Researcher: The target is the PUA domain of glutamate 5-kinase from Streptococcus pneumoniae: QGSIWVDKGAAEALSQHGKSLLLSGIVEAEGAFSYGDIVTVFDKESGKSLGKGRVQFGASALEDMLRSQKAKGVLIYRDDW

The starting binder is an antibody Fv, numbered sequentially along each chain: VH: EVQLVESGGGLVQPGGSLRLSCAASGFDIYYYIIHWVRQAPGKGLEWVAYIRLIGYSKYYADSVKGRFTISADTSKNTAYLQMNSLRAEDTAVYYCARAEMVEDSGYVADEYIAYWGQGTLVTVSS VL: DIQMTQSPSSLSASVGDRVTITCRASQSIDDFLAWYQQKPGKAPKLLIYSADKLQSGVPSRFSGSRSGTDFTLTISSLQPEDFATYYCQQAYKSPRTFGQGTKVEIK

Here is the predicted structure of the unmutated complex.
């Protein structure tokens, strides 16, 4: 039960079909979720749901990685949407 | 330098089993998706399976589901394909291969098979 | 499963010729298509990813294009080293699937 909010560029790319979502496309994470959970991904600008996927990082780890500004990795692999 | 070396191929009777190994060097398999792709003599390429250790995801082609199991041992930097209940149509050169994550827009990425081993021949014959 | 229908199955061409190979997907795969080159006795080599993007180290005479579910690999001026079999592959969904291949014979 968690939400991931992405910027305009990532939202546009994801609107077609599931691509692997990189950490660099994430603006904000909300809610409590663990590694392997299914979360909902939203376009930050429009509020529109872009789909659901299995995450490779829990909320706490993800927030720490986003804060570092050097975080690299895949949050949701394409086959996990 | 990235290398993938397959081994474990050979001649086996129908119904038999073999375990293929894919020894990787020049990179840590934990961080990459490893595929198996096969090619029957004189025929085209057929995707078999992949494993992604991050998230521990495995996918199999319908033709091998229930008979083949993909696995990996990070301490040996090696992926494996356990092949059971082998059939004549499983006769092929088996390649292991590493996928690359390719950034599309800096925010999302796609994956494509990019590095291939030399292959190991499996012959299933009476 | 997504079927990839590739044509022609073989062709002969001279050095310098423009060569075109096509691949049709049985359903929409967006731009998730790769092209591979395989020489006899060797493993395949990635040429094109995302339908039209050239892999690093691949000569610019290779190009890819997409129209709907139809995909094309073009070699603008065939060279002797381009003798090979070419495969398309959809990277959209598991199971990944390949076209049946196109053998290009030089001269």
């Amino acid at each position: 039960q968690g939400s991931i909010w992405v910027d305009k560029g990532a939202a546009e790319a994801l609107s077609q079909h599931g691509k692997s979502l990189l950490l660099s496309g994430i603006v904000e994470a909300e809610g409590a979720f663990s590694y392997g959970d299914i979360v909902t991904v939203f376009d930050k600008e429009s509020g529109k749901s872009l789909g659901k996927g299995r995450v490779q990082f829990g909320a706490s780890a993800l927030e720490d990685m986003l804060r570092s500004q050097k975080a690299k990795g895949v949050l949701i692999y394409r086959d996990d949407w | 330098e990235v290398q993938l070396v397959e081994s474990g191929g050979g001649l086996v009777q129908p119904g038999g089993s073999l375990r293929l190994s894919c020894a990787a060097s020049g990179f840590d398999i934990y961080y990459y998706i490893i595929h198996w792709v096969r090619q029957a003599p004189g025929k085209g390429l057929e995707w078999v399976a992949y494993i992604r250790l991050i998230g521990y995801s495995k996918y199999y082609a319908d033709s091998v589901k229930g008979r083949f199991t993909i696995s990996a041992d990070t301490s040996k930097n090696t992926a494996y394909l356990q092949m059971n209940s082998l059939r004549a149509e499983d006769t092929a050169v088996y390649y292991c291969a590493r996928a690359e994550m390719v950034e599309d827009s800096g925010y999302v990425a796609d994956e494509y098979i990019a590095y291939w081993g030399q292959g190991t021949l499996v012959t299933v014959s009476s | 499963d997504i079927q990839m229908t590739q044509s022609p199955s073989s062709l002969s061409a001279s050095v310098g010729d423009r060569v075109t190979i096509t691949c049709r997907a049985s359903q929409s795969i967006d731009d998730f298509l790769a092209w591979y080159q395989q020489k006899p006795g060797k493993a395949p080599k990635l040429l094109i990813y995302s339908a039209d993007k050239l892999q690093s180290g691949v000569p610019s005479r290779f190009s890819g294009s997409r129209s709907g579910t139809d995909f094309t690999l073009t070699i603008s001026s065939l060279q002797p080293e381009d003798f090979a079999t070419y495969y398309c592959q959809q990277a959209y969904k598991s199971p990944r699937t390949f076209g049946q291949g196109t053998k290009v014979e030089i001269k």

What is the site like?

Modeller: It spans a helix around target Ala10, a strand from Ser20 to Leu22, and loops bearing Lys19 and Tyr77 through Asp80. Binder residues are labelled VH or VL; all others are the target's. Every structure and binding outcome here is computed, not measured.

Researcher: In the first trial, do VH p.Glu103Gln and VH p.Gly106Asp sacrifice binding strength?

Modeller: No, predicted strength is roughly preserved. Together they shift a negative charge along CDR-H3, but neither version docks reliably enough to interpret. The start remains the working design.

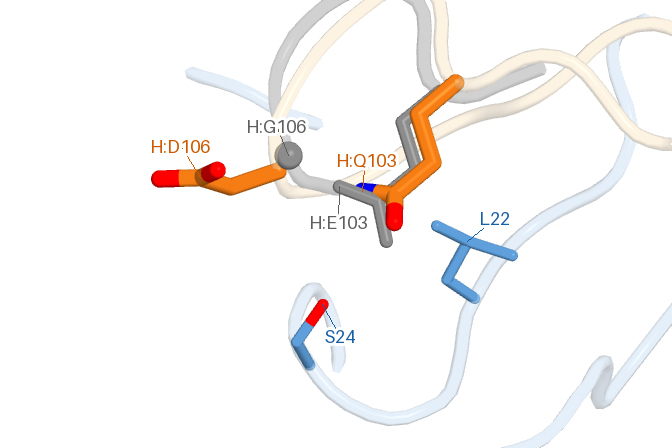
VH p.Glu103Gln and VH p.Gly106Asp near target Leu22 and Ser24, with old side chains gray, new ones orange and target residues blue. Throughout, dashed lines are the polar contacts of just the one model drawn; the text counts only contacts that most of the models share.

Researcher: Is VH p.Tyr107Gly predicted to improve on the working design?

Modeller: Yes, an improvement, and it is kept. A credible pose emerges, with VH Gly107 in CDR-H3 hydrogen-bonding to Leu22, backbone to backbone. Removing the ring probably lets the loop approach the target strand.

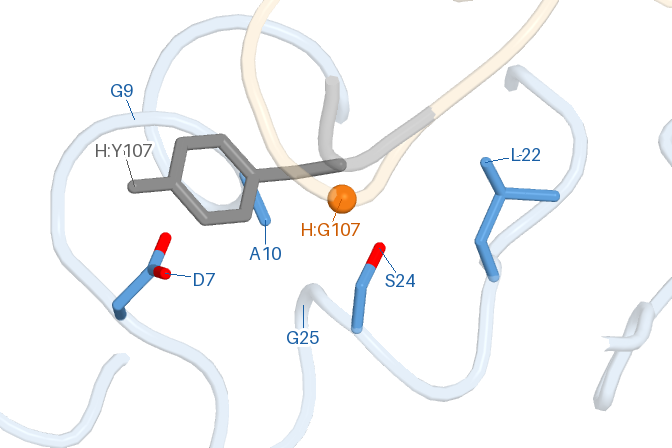
VH p.Tyr107Gly with target Ala10, Leu22 and Ser24.

Researcher: Consider VH p.Ile33Leu with VH p.Gly107Pro. Do they raise, lower or preserve binding?

Modeller: They lower predicted binding sharply. Previously VH Ile33 grazes Tyr77 and VH Gly107 bonds to Leu22; now the pose is uncertain. Proline restricts the backbone and lacks an amide hydrogen, which could spoil strand pairing, though neither mutation is tested alone.

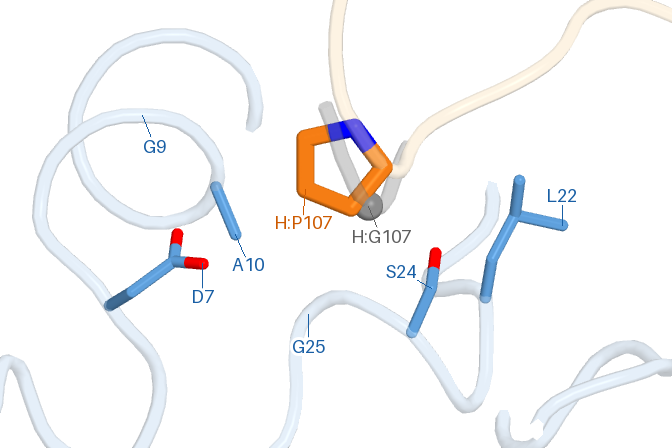
VH p.Gly107Pro with target Ala10, Leu22 and Ser24.

Researcher: True or false: VH p.Val108Tyr binds less tightly than the working design.

Modeller: True, it is predicted to bind less tightly. The valine nestles among Ala10, Ala13, Leu14 and Lys19, whereas the variant has no dependable placement. Tyrosine may be too large for that mostly hydrophobic patch.

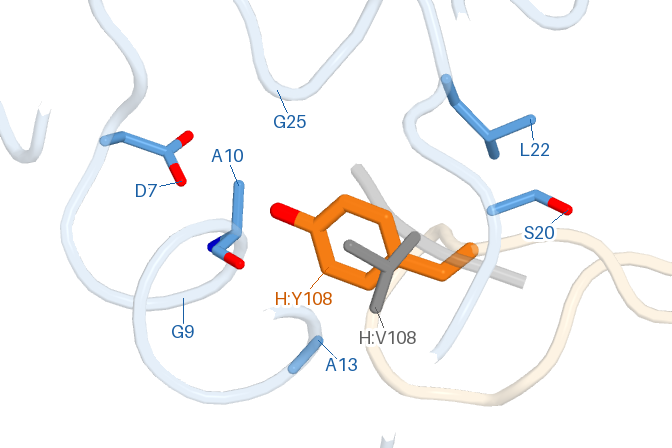
VH p.Val108Tyr with target Ala10, Ala13 and Ser20.

Researcher: Quick question: do VH p.Arg52His and VH p.Gly107Leu make it bind better?

Modeller: No, modelled binding is far worse. VH Arg52, in CDR-H2, rests against Tyr77 and forms a salt bridge with Asp80; after the mutations, docking is unreliable. Histidine is shorter and mostly neutral, while leucine may crowd the backbone bond to Leu22. Either could be responsible.

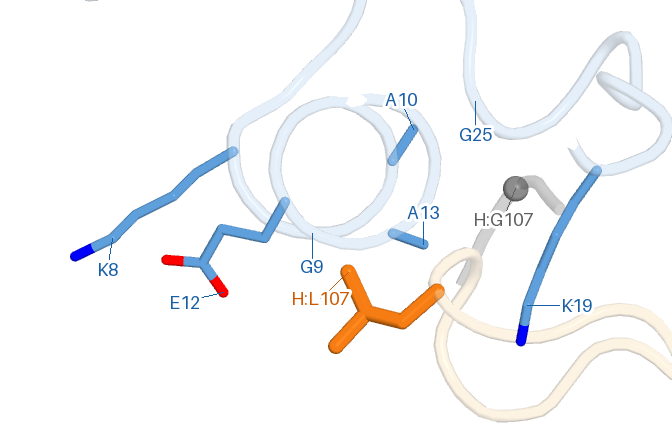
VH p.Gly107Leu laid onto the earlier design's pose, with target Ala10, Ala13 and Lys19.

Researcher: Does VH p.Tyr50Phe sacrifice binding strength?

Modeller: No, computed strength is about the same. Without its hydroxyl, this CDR-H2 residue trades a hydrogen bond to Asp79 for packing against it. VH Tyr59 gains contacts with Asp79, perhaps compensating. The mutation is not adopted.

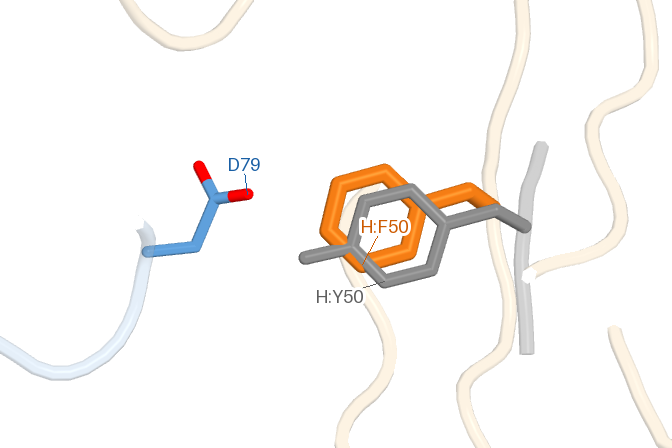
VH p.Tyr50Phe with target Asp79.

Researcher: Are VH p.Ile33Glu and VL p.Phe32Leu together an improvement?

Modeller: Yes, a predicted improvement, and both carry forward. In CDR-H1, VH Glu33 replaces a glancing contact with Tyr77 with a salt bridge to Arg78, despite sitting near negative Asp79. In CDR-L1, VL Leu32 touches Gly18 as well as the Lys19 that phenylalanine reaches. Elsewhere, VH Met101 meets Val74, and VH Asp110 loses its bridge to Lys19. The new charge pair plausibly helps, but the mutations' effects cannot be separated.

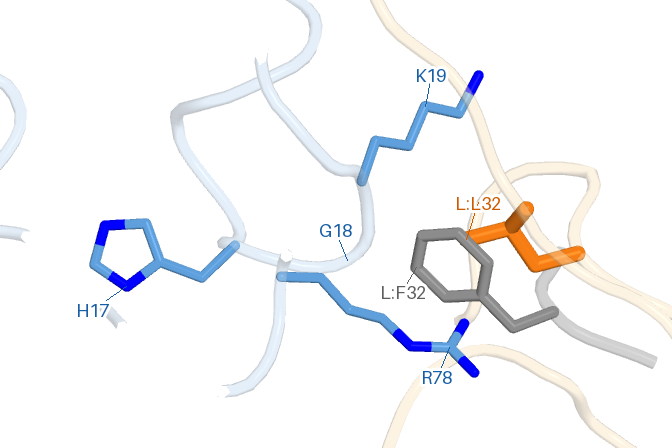
VL p.Phe32Leu with target Gly18, Lys19 and Arg78.

Researcher: Consider VH p.Ala109His. Does it raise, lower or preserve binding?

Modeller: It greatly lowers predicted binding. The alanine pairs its backbone with Ser20 and lies against Leu22; with histidine, no convincing pose remains. Space beside the strand seems too tight for a ring.

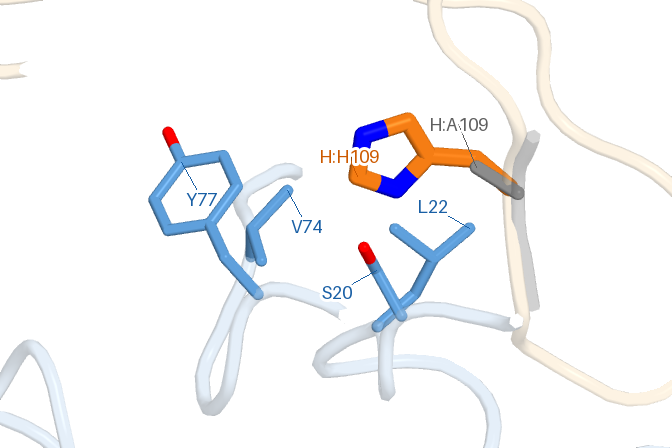
VH p.Ala109His with target Ser20, Leu22 and Tyr77.

Researcher: True or false: combining VH p.Arg52Ser, VH p.Met101Leu and VL p.Ser94Phe weakens binding.

Modeller: True, predicted binding is much weaker. The original residues respectively engage Tyr77 and Asp80, touch Val74, and brush Asp79; the variant cannot be placed with confidence. Losing the arginine's salt bridge is again a suspect, without being isolated.

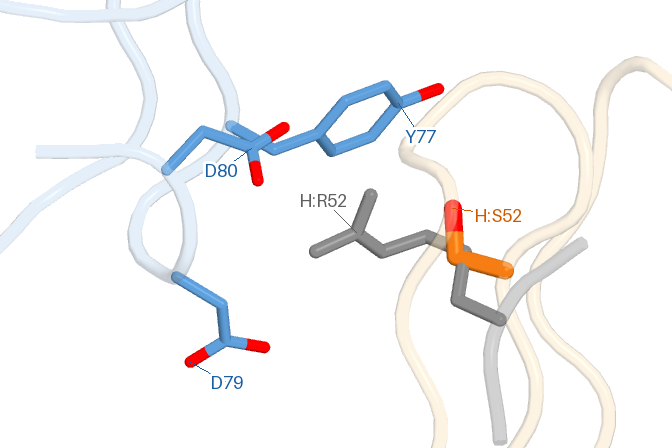
VH p.Arg52Ser with target Tyr77, Asp79 and Asp80.

Researcher: Does VH p.Ala109Met make it bind better?

Modeller: No, it is expected to bind far worse. Methionine keeps the backbone bond to Ser20 and extends packing from Leu22 to Ser20 and Tyr77, while VH Met101 leaves Val74. Those contacts hardly explain the drop, although crowding would fit the histidine result too.

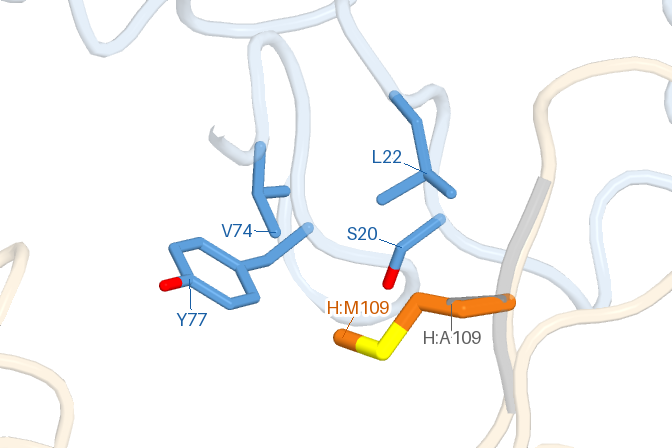
VH p.Ala109Met with target Ser20, Leu22, Val74 and Tyr77.

Researcher: Does VL p.Ala91Asp sacrifice binding strength?

Modeller: No, predicted strength improves, and it joins the working design. This CDR-L3 position keeps its backbone hydrogen bond to Arg78. Salt bridges appear from VH Glu111 to Arg78 and VH Asp110 to Lys19, while VL Arg96 loses one to Asp79. The benefit may be indirect, or reflect extra negative charge near Arg78.

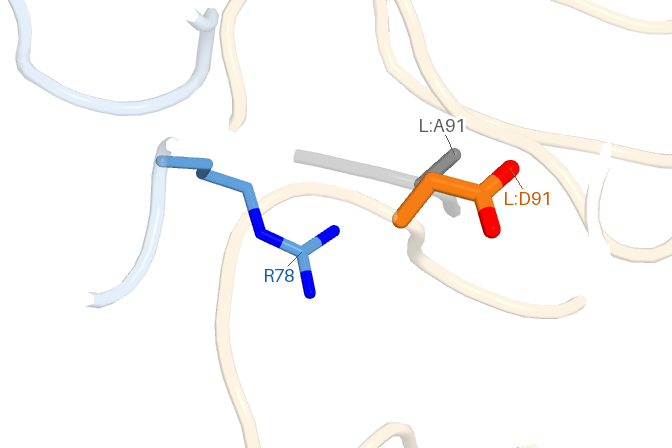
VL p.Ala91Asp with target Arg78.

Researcher: Is VH p.Asp110Gln with VL p.Tyr92Phe predicted to be an improvement?

Modeller: Yes, and both stay. VH Gln110 gives up the salt bridge and only skims Lys19, while VL Phe92 adds His17 to the tyrosine's contacts with Gln16 and Gly18. VH Ser57 also gains a hydrogen bond to target Arg54. Such gains may outweigh the lost bridge, but neither mutation earns sole credit.

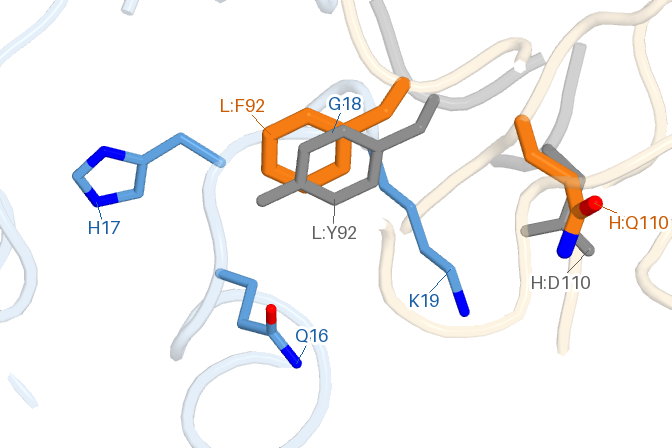
VH p.Asp110Gln and VL p.Tyr92Phe with target Gln16 through Lys19.

Researcher: Consider VH p.Ser57Asp. Does binding rise, fall or hold?

Modeller: It roughly holds in the prediction, so serine stays. The CDR-H2 hydrogen bond to target Arg54 becomes a salt bridge, but the aspartate also approaches Asp80. Attraction and repulsion may cancel.

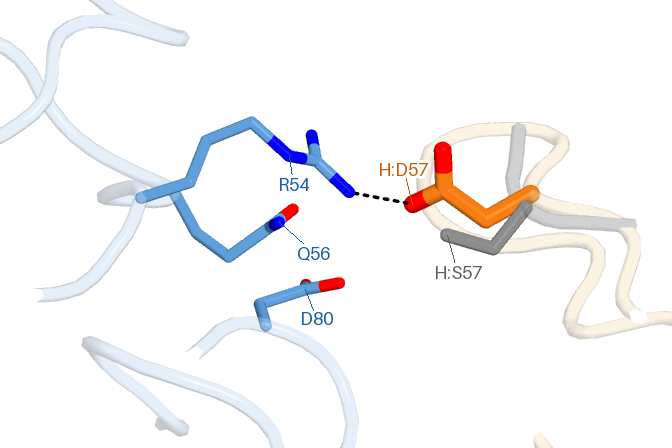
VH p.Ser57Asp with target Arg54, Gln56 and Asp80.

Researcher: True or false: VH p.Val108Gly binds less tightly than the working design.

Modeller: True, far less tightly, as modelled. Valine's packing on Ala10, Ala13, Leu14 and Lys19 gives way to faint contacts with Ala13, Ser20 and Leu22. Glycine apparently leaves empty a space that tyrosine overfills.

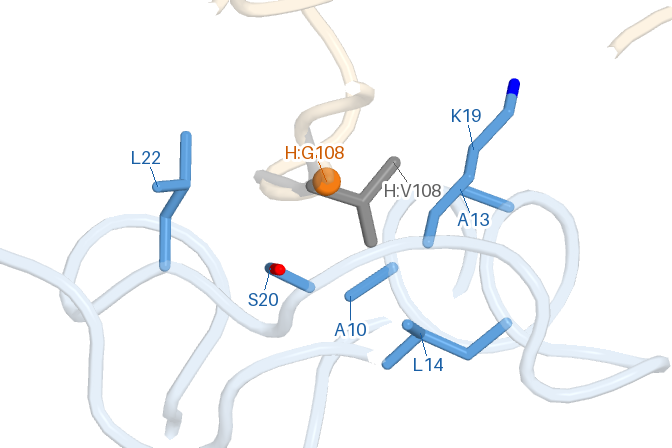
VH p.Val108Gly with target Ala10, Ala13, Leu14 and Lys19.

Researcher: Do VH p.Tyr50Arg, VH p.Gly106Phe and VL p.Ser94Ile make it bind better?

Modeller: Yes, predicted binding goes up, and all three are kept. VH Arg50 turns a hydrogen bond with Asp79 into a salt bridge. VH Phe106 exchanges a backbone bond to Ala10 for packing over Gly9 and Ala10, and VL Ile94 leans on Asp79 instead of hydrogen-bonding to it. Charge pairing and added nonpolar contact could both contribute.

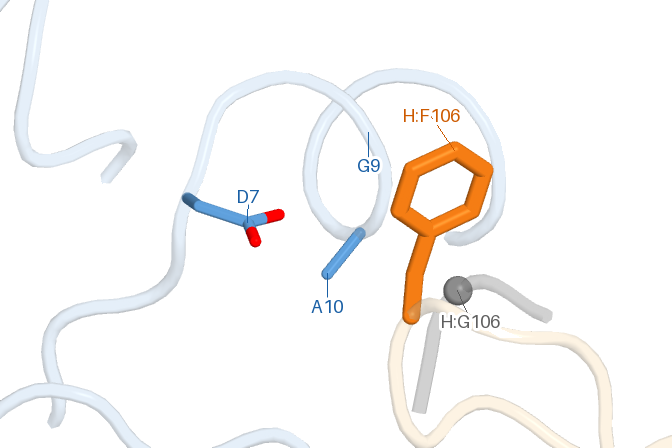
VH p.Gly106Phe with target Asp7, Gly9 and Ala10.

Researcher: Which design is best overall?

Modeller: That last one, with a confident interface and far better predicted binding than the start: VH: EVQLVESGGGLVQPGGSLRLSCAASGFDIYYYEIHWVRQAPGKGLEWVARIRLIGYSKYYADSVKGRFTISADTSKNTAYLQMNSLRAEDTAVYYCARAEMVEDSFGVAQEYIAYWGQGTLVTVSS VL: DIQMTQSPSSLSASVGDRVTITCRASQSIDDLLAWYQQKPGKAPKLLIYSADKLQSGVPSRFSGSRSGTDFTLTISSLQPEDFATYYCQQDFKIPRTFGQGTKVEIK

In VH it carries p.Ile33Glu, p.Tyr50Arg, p.Gly106Phe, p.Tyr107Gly and p.Asp110Gln; in VL, p.Phe32Leu, p.Ala91Asp, p.Tyr92Phe and p.Ser94Ile.

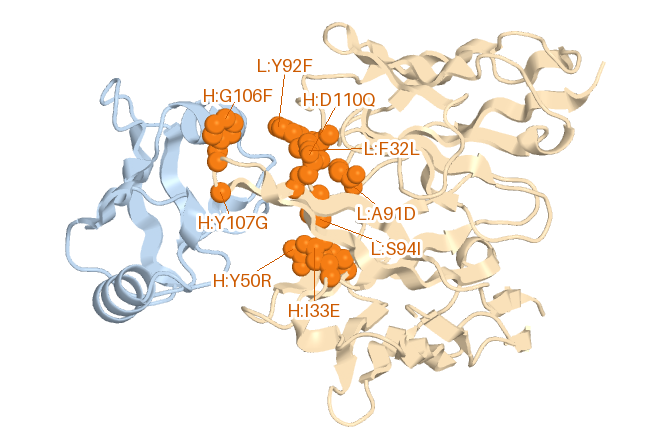
The final complex, target pale blue and binder pale orange, with side chains that differ from the start as orange spheres.

Researcher: What does this target want from a binder?

Modeller: The predictions favor a CDR-H3 backbone paired with target Ser20 and Leu22. That calls for small VH Gly107 and VH Ala109, flanking a medium hydrophobic residue, VH Val108, against the helix.

They also favor complementary charges: acidic VH Glu33 and VL Asp91 near Arg78, with basic VH Arg50 and VH Arg52 facing Asp79 and Asp80. Nonpolar VH Phe106, VL Leu32, VL Phe92 and VL Ile94 supply surrounding packing. Of these charged and surrounding residues, only VL Asp91 is tested alone.

They argue against bulk at VH positions 107 and 109, emptying or overfilling VH position 108 and, less certainly, replacing VH Arg52.